Student: This site on Rof, a transcriptional antiterminator from Amphritea, poses a mixed chemical problem: its strands carry hydrophobic side chains among polar ones, while its loops are rich in aspartate. How does a nanobody fit such a surface?

The target is: MSEYIPIQCGLHDSYELACIRNLVDKVIWRGDDGQIHRHKLRFLTIEIKDGGEYLVAADQDGIPFHIRLDRIESMPPGHQKA

The starting binder is: QVQLVETGGGLVQPGGSLRLSCTASGFTIIEYFMNWVRQAPGKGLEWLSSIYGINNIILYADSVKGRFTISRDNAKNTLYLQMNSLQPDDTAVYFCAKWELTDYGPASSYWGQGTQVTVSS

Tutor: Initially, binder F33, I57 and L59 gather around target L44, and binder W99, L101 and P106 around target P64. Binder Y52 hydrogen-bonds to target E47, and binder D103 lies by target D32. Numbering is sequential along each chain, not an antibody scheme. Every structure and binding outcome here is computed, not measured. Each trial builds on, and is compared with, the best design so far, called the reference.

Student: Does Y52S/G105A leave binding intact?

Tutor: No, it is predicted to impair binding severely. In CDR2, Y52 both rests against and hydrogen-bonds to target E47, while G105 in CDR3 grazes target I63, P64 and F65. Serine may be too short to reach the glutamate, but the variant has no reliable pose, and either mutation could be responsible.

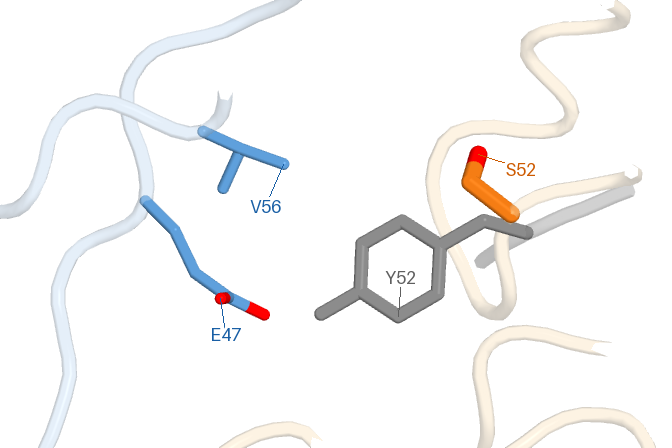
Y52S overlaid on the reference pose near target E47 and V56, with the old side chain gray, the new one orange and target residues blue. These views use one predicted model apiece and draw its polar contacts as dashes; the discussion ignores those that don't recur across predictions.

Student: After W99D/D103S, how well does this binder bind?

Tutor: Less well, the prediction says. In CDR3, W99 covers target G62, I63 and P64, and D103 hydrogen-bonds to target W29 and the D32 backbone. The new contacts are uncertain. A carboxylate seems ill suited to the tryptophan's nonpolar patch, though the serine may also contribute.

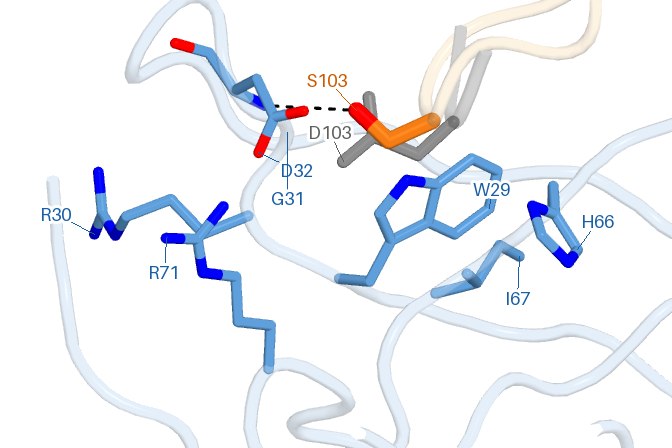
D103S near target W29, G31, D32 and I67.

Student: What's the binding outcome of S50R?

Tutor: A predicted reduction. S50 in CDR2 has no steady partner, and the arginine variant cannot be placed confidently. No lost contact explains this; perhaps a long, charged side chain lacks room there.

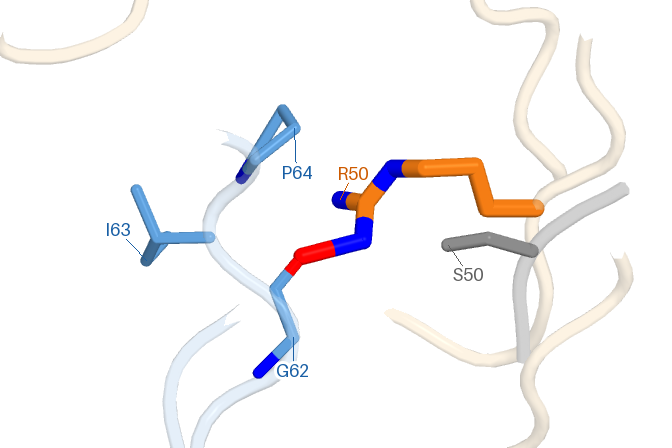
S50R near target G62, I63 and P64.

Student: Does S50R/Y104P outperform the reference?

Tutor: No, it is expected to underperform badly, with no dependable pose. Y104 in CDR3 leans on target H37. Since the loss exceeds that of S50R alone, proline probably adds harm, perhaps by restricting the loop's backbone.

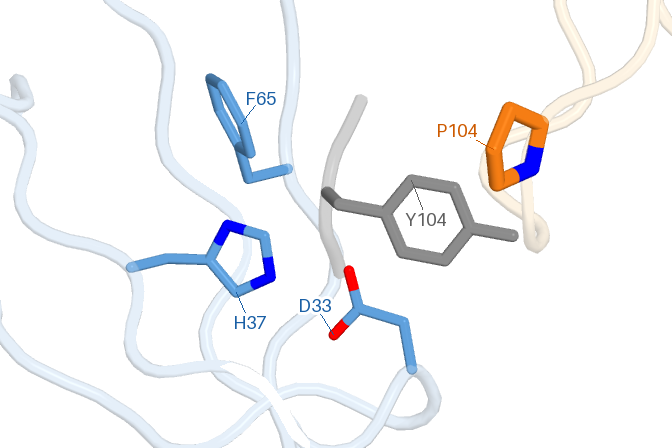
Y104P overlaid on the reference pose near target D33, H37 and F65.

Student: Hypothetically, would L101F/D103R make binding worse or better?

Tutor: Neither, as modelled, so the reference stays. F101 in CDR3 keeps leucine's contact with target H66 but not P64, and R103 gives up the aspartate's contacts. Binder T102 loses its backbone bond to target H66, and binder P106 leaves target P64. The contacts don't explain why these losses are tolerated.

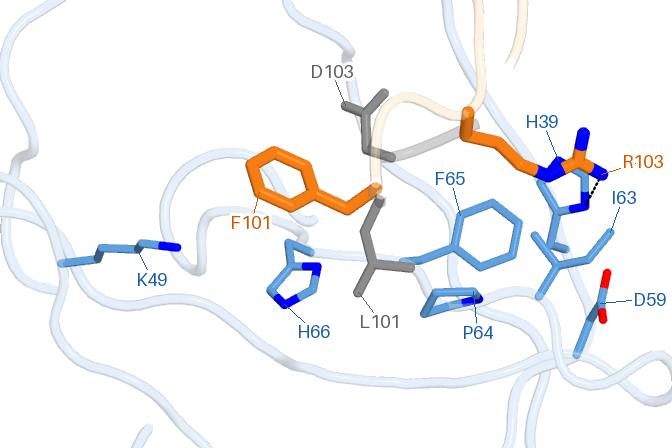
L101F/D103R, with the old binder overlaid on the new pose, near target P64, F65 and H66.

Student: Would the binder bind better or worse after Y104S?

Tutor: Better, by prediction, making this the new reference. Tyrosine rests on target H37, whereas serine only brushes target D33, H37 and F65. With no firm new contact to credit, one possibility is that a smaller residue lets CDR3 settle more comfortably.

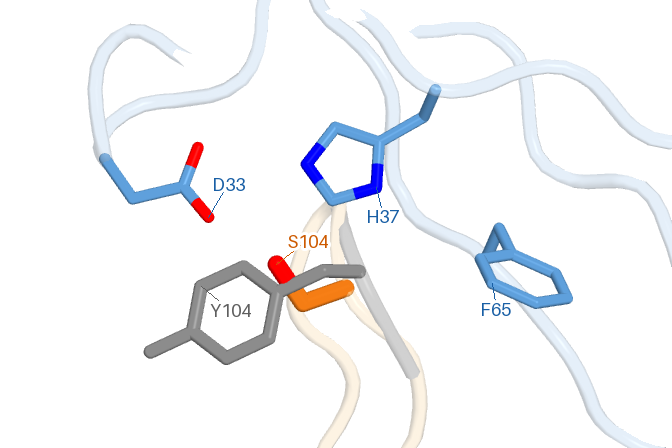
Y104S beside target D33, H37 and F65.

Student: Does I57K/L59F/G105L leave binding intact?

Tutor: No, predicted binding weakens, and the pose becomes uncertain. In CDR2, I57 and L59 both contact target L44, with I57 also against target T45. Lysine brings charge to that patch, while phenylalanine there and leucine in CDR3 add bulk. Any of them could be at fault.

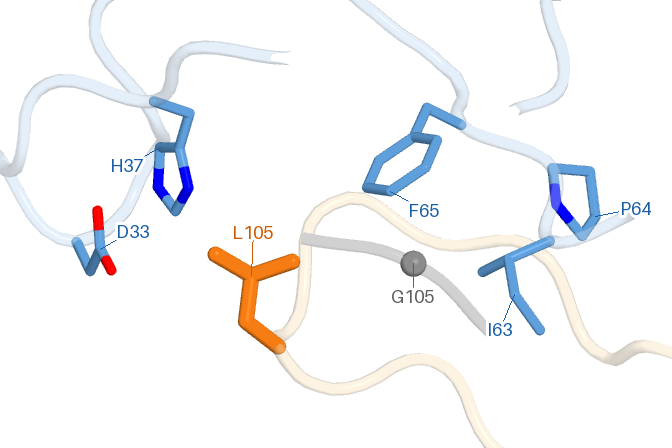
G105L overlaid on the reference pose near target I63, P64 and F65.

Student: After F33I/I57H, how well does it bind?

Tutor: Far less well, according to the model. F33 in CDR1 lies against target V56 and P64, and I57 against target L44 and T45. Removing the first's flat ring and making the second polar may spoil this hydrophobic fit, though no trustworthy pose shows how.

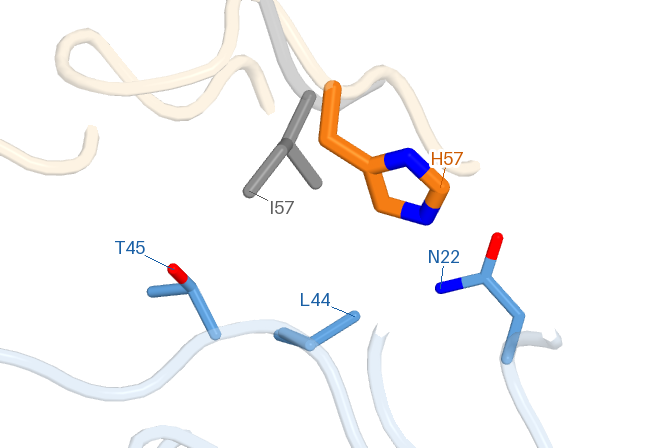
I57H overlaid on the reference pose near target N22, L44 and T45.

Student: What's the binding outcome of F33W/W99Y?

Tutor: A predicted improvement, and both mutations carry forward. W33 keeps target P64, trades V56 for L44 and hydrogen-bonds to target H66, which phenylalanine's side chain cannot do. Y99 retains target P64 but releases G62 and I63. Binder Y52, D103 and S104 gain packing on target H66, D32 and H37 respectively. Meanwhile, binder T102 and D103 lose backbone bonds to target H66, and D103 stops packing against target W29. The indole's combination of broad surface and NH donor may help, but neither mutation is tested alone.

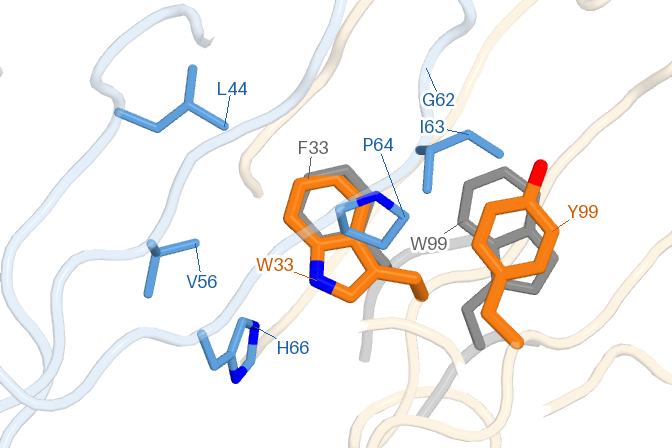
F33W/W99Y among target L44, V56, P64 and H66.

Student: Does D103Y/G105L outperform the reference?

Tutor: No, it is computed to underperform. Y103 leaves target D32, hydrogen-bonds to target E47 and H66, and lies against target K49, Y54 and H66. L105 loses glycine's faint touch on target F65, and binder S104 comes off target H37. New bonds apparently need not repay a rearranged loop.

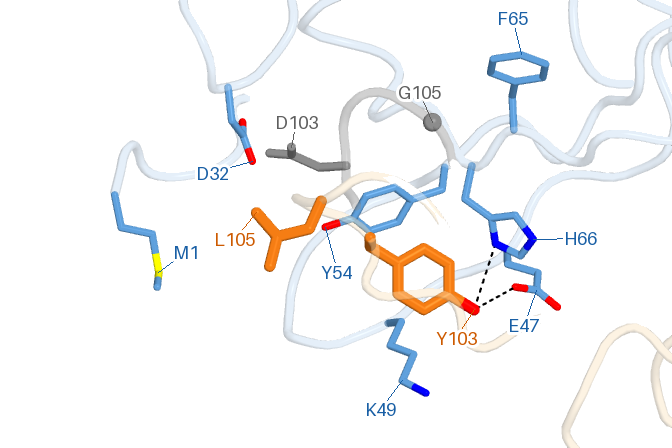
D103Y/G105L with target D32, E47, K49, Y54 and H66.

Student: Hypothetically, would N56D make binding worse or better?

Tutor: Neither, in the prediction, so it is not kept. This CDR2 position has no lasting target contact as either amide or acid, which probably explains why the added charge matters little.

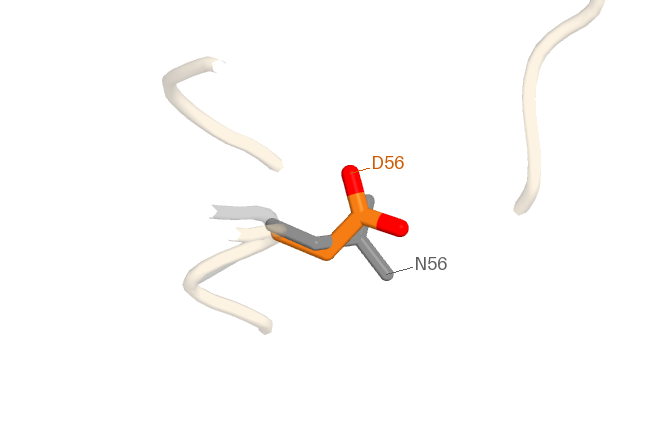
N56D, with no target residue close enough to draw.

Student: Would it bind better or worse after S50Y/I57R?

Tutor: Much worse, the model suggests, with no convincing pose. S50 now just grazes target G62, so tyrosine may crowd that spot. Arginine replaces isoleucine's compact hydrocarbon against target L44 and T45 with a long, charged chain. Their effects cannot be separated.

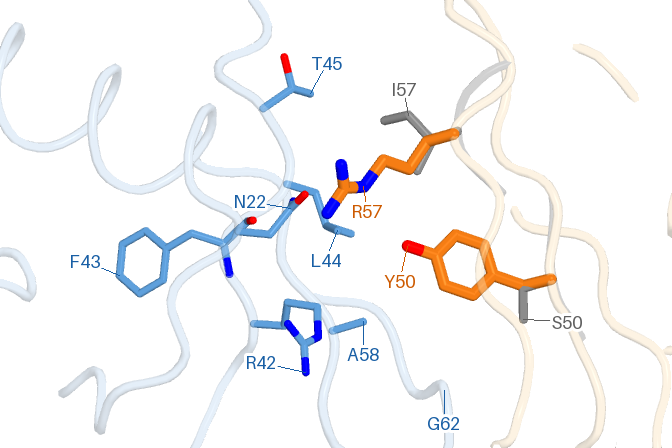
S50Y/I57R overlaid on the reference pose near target L44, T45 and G62.

Student: Does W33M/G105T leave binding intact?

Tutor: No, a large loss is predicted, and the new contacts are unclear. W33 spans target L44 and P64 and bonds to target H66; methionine has neither its ring nor its NH. G105 merely skims target F65, but branched threonine could also hurt by limiting backbone freedom.

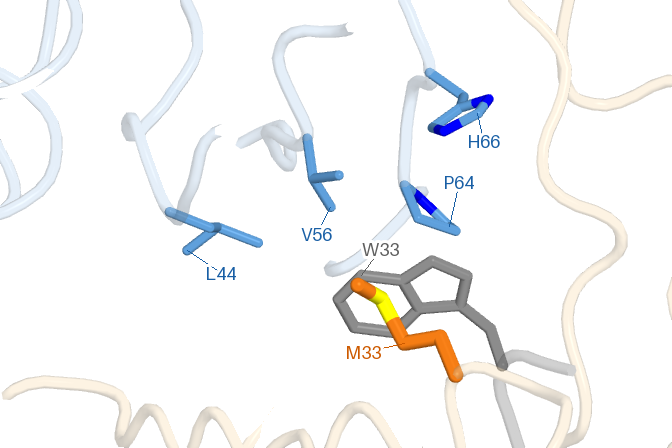
W33M near target L44, V56, P64 and H66.

Student: After Y99F/P106I, how well does it bind?

Tutor: Less well than before, as modelled. F99 still meets target P64, I106 in CDR3 still meets target I63, and binder D103 even gains a salt bridge to target R71. The contacts don't explain the decline; the missing hydroxyl or isoleucine's shape might.

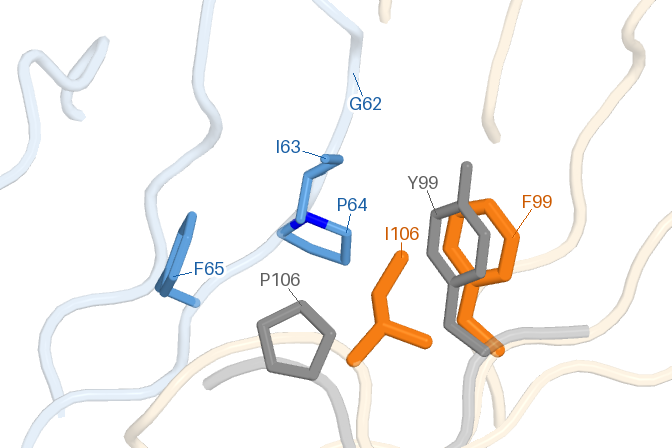
Y99F/P106I beside target G62, I63, P64 and F65.

Student: What's the binding outcome of L101I/P106V?

Tutor: A computed improvement, and the pair joins the reference. I101 adds target F65 to leucine's contacts with P64 and H66, while V106 stays on target I63. Binder T102 and D103 regain backbone bonds to target H66. D103 shifts its packing from target D32 to W29, and binder S104 loses its packing on target H37. Together, the mutations may align CDR3 better along the target strand.

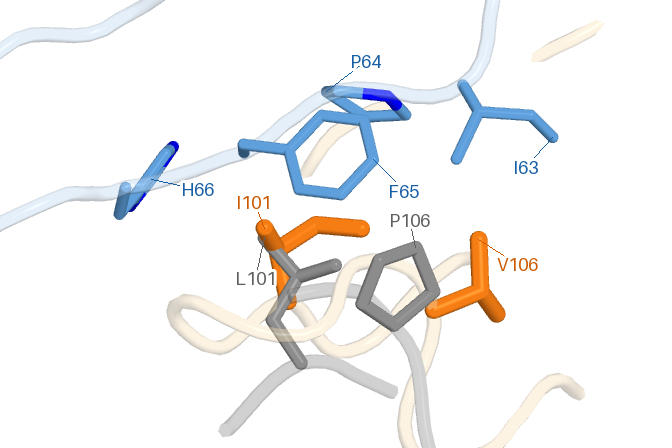
L101I/P106V along target I63, P64, F65 and H66.

Student: Does T28P/T102H/A107S outperform the reference?

Tutor: Yes, it is predicted to, and all three are kept. Yet P28 in CDR1 and S107 in CDR3, like their predecessors, make no steady contact, and H102 loses threonine's backbone bond to target H66. The benefit may be indirect: binder S104 gains a hydrogen bond to target W29, while binder D103 leaves that tryptophan to rest on target D32, near D33. Binder I101 also releases target F65. No single mutation can take the credit.

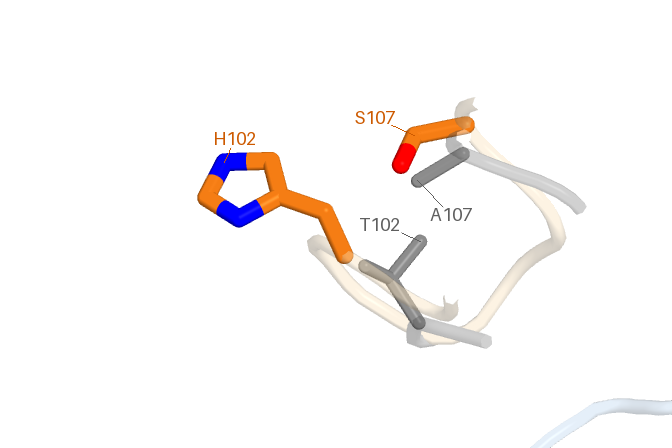
T102H/A107S, with no target residue close enough to draw.

Student: Hypothetically, would D103I make binding worse or better?

Tutor: Far worse, by prediction. Despite the like charges of target D32 and D33, D103 fits against target G31 and D32 and hydrogen-bonds to the latter's backbone. Isoleucine touches target D32 and R71 without that bond, and binder S104 loses its hydrogen bonds to target W29 and H66. In this reference, aspartate seems to position the loop well enough to outweigh the repulsion.

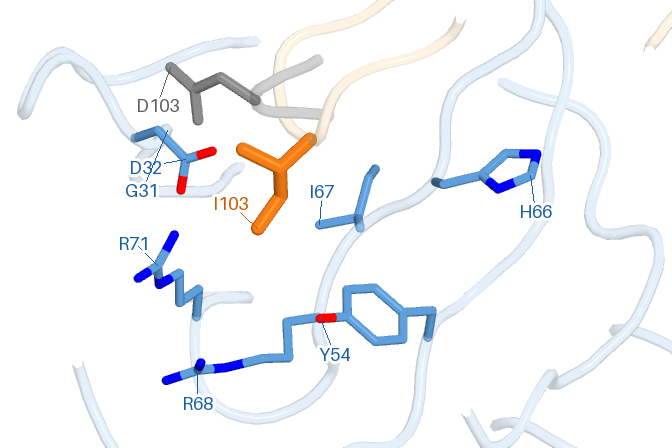
D103I near target G31, D32, H66 and R71.

Student: Would it bind better or worse after Y99H?

Tutor: Much worse is the expectation. Both rings contact target P64, but binder S104 loses its backbone bond to target H66, and binder D103 moves away from target D33. The smaller, more polar histidine may support CDR3 less well.

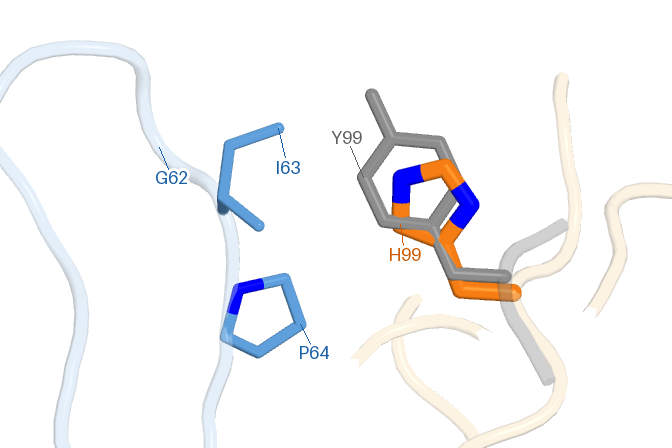
Y99H beside target G62, I63 and P64.

Student: Does D103N/S104M leave binding intact?

Tutor: No, it impairs modelled binding. N103 still touches and hydrogen-bonds to target D32, now without repulsion. However, M104 lies against target D33, abandoning serine's bonds to target W29 and the H66 backbone. That loss is a plausible cause, though asparagine may share the blame.

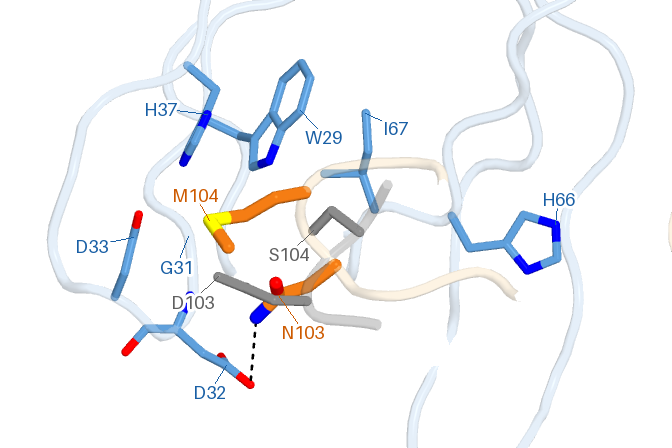
D103N/S104M among target W29, D32, D33 and H66.

Student: Which design comes out best overall?

Tutor: The one carrying T28P/F33W/W99Y/L101I/T102H/Y104S/P106V/A107S. It is predicted to bind far better than the start, with a confidently modelled interface.

Its sequence is: QVQLVETGGGLVQPGGSLRLSCTASGFPIIEYWMNWVRQAPGKGLEWLSSIYGINNIILYADSVKGRFTISRDNAKNTLYLQMNSLQPDDTAVYFCAKYEIHDSGVSSSYWGQGTQVTVSS

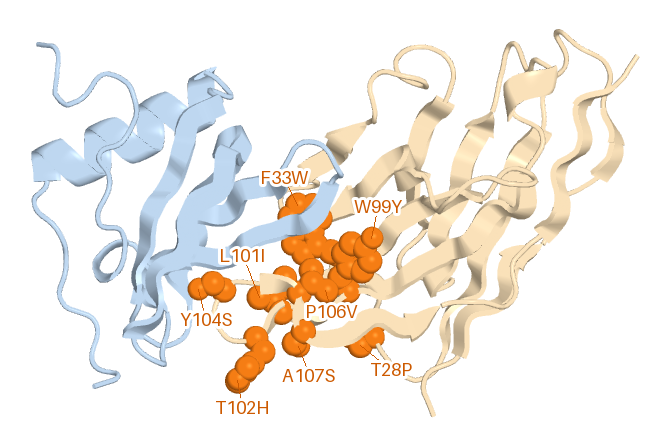
The final complex, with the target pale blue, the binder pale orange and side chains that differ from the start as orange spheres.

Student: What does this target want from a binder?

Tutor: The predictions favor hydrophobic cover for the strands, supported by well-placed hydrogen bonds. Binder W33 supplies both, bridging target L44 and P64 while bonding to target H66. The binder's aliphatic I57 and L59 cover target L44, and its Y99, I101 and V106 surround target P64. Binder Y52 bonds to target E47, and framework W47, never varied, rests on target D61 and G62.

Beside the acidic loop, they favor short polar residues: binder D103 reaching the target D32 backbone, and binder S104 bonding to target W29 and H66.

The clearest things to avoid in the binder, each tested alone, are arginine at 50, histidine at 99 and isoleucine at 103. Combined mutations suggest, less firmly, keeping aromatic rings at 33 and 52, a nonpolar residue at 57 and glycine at 105. Above all, the predictions favor CDR3 side chains that suit the whole loop, since a mutation can keep its own contact while undoing another residue's hydrogen bond.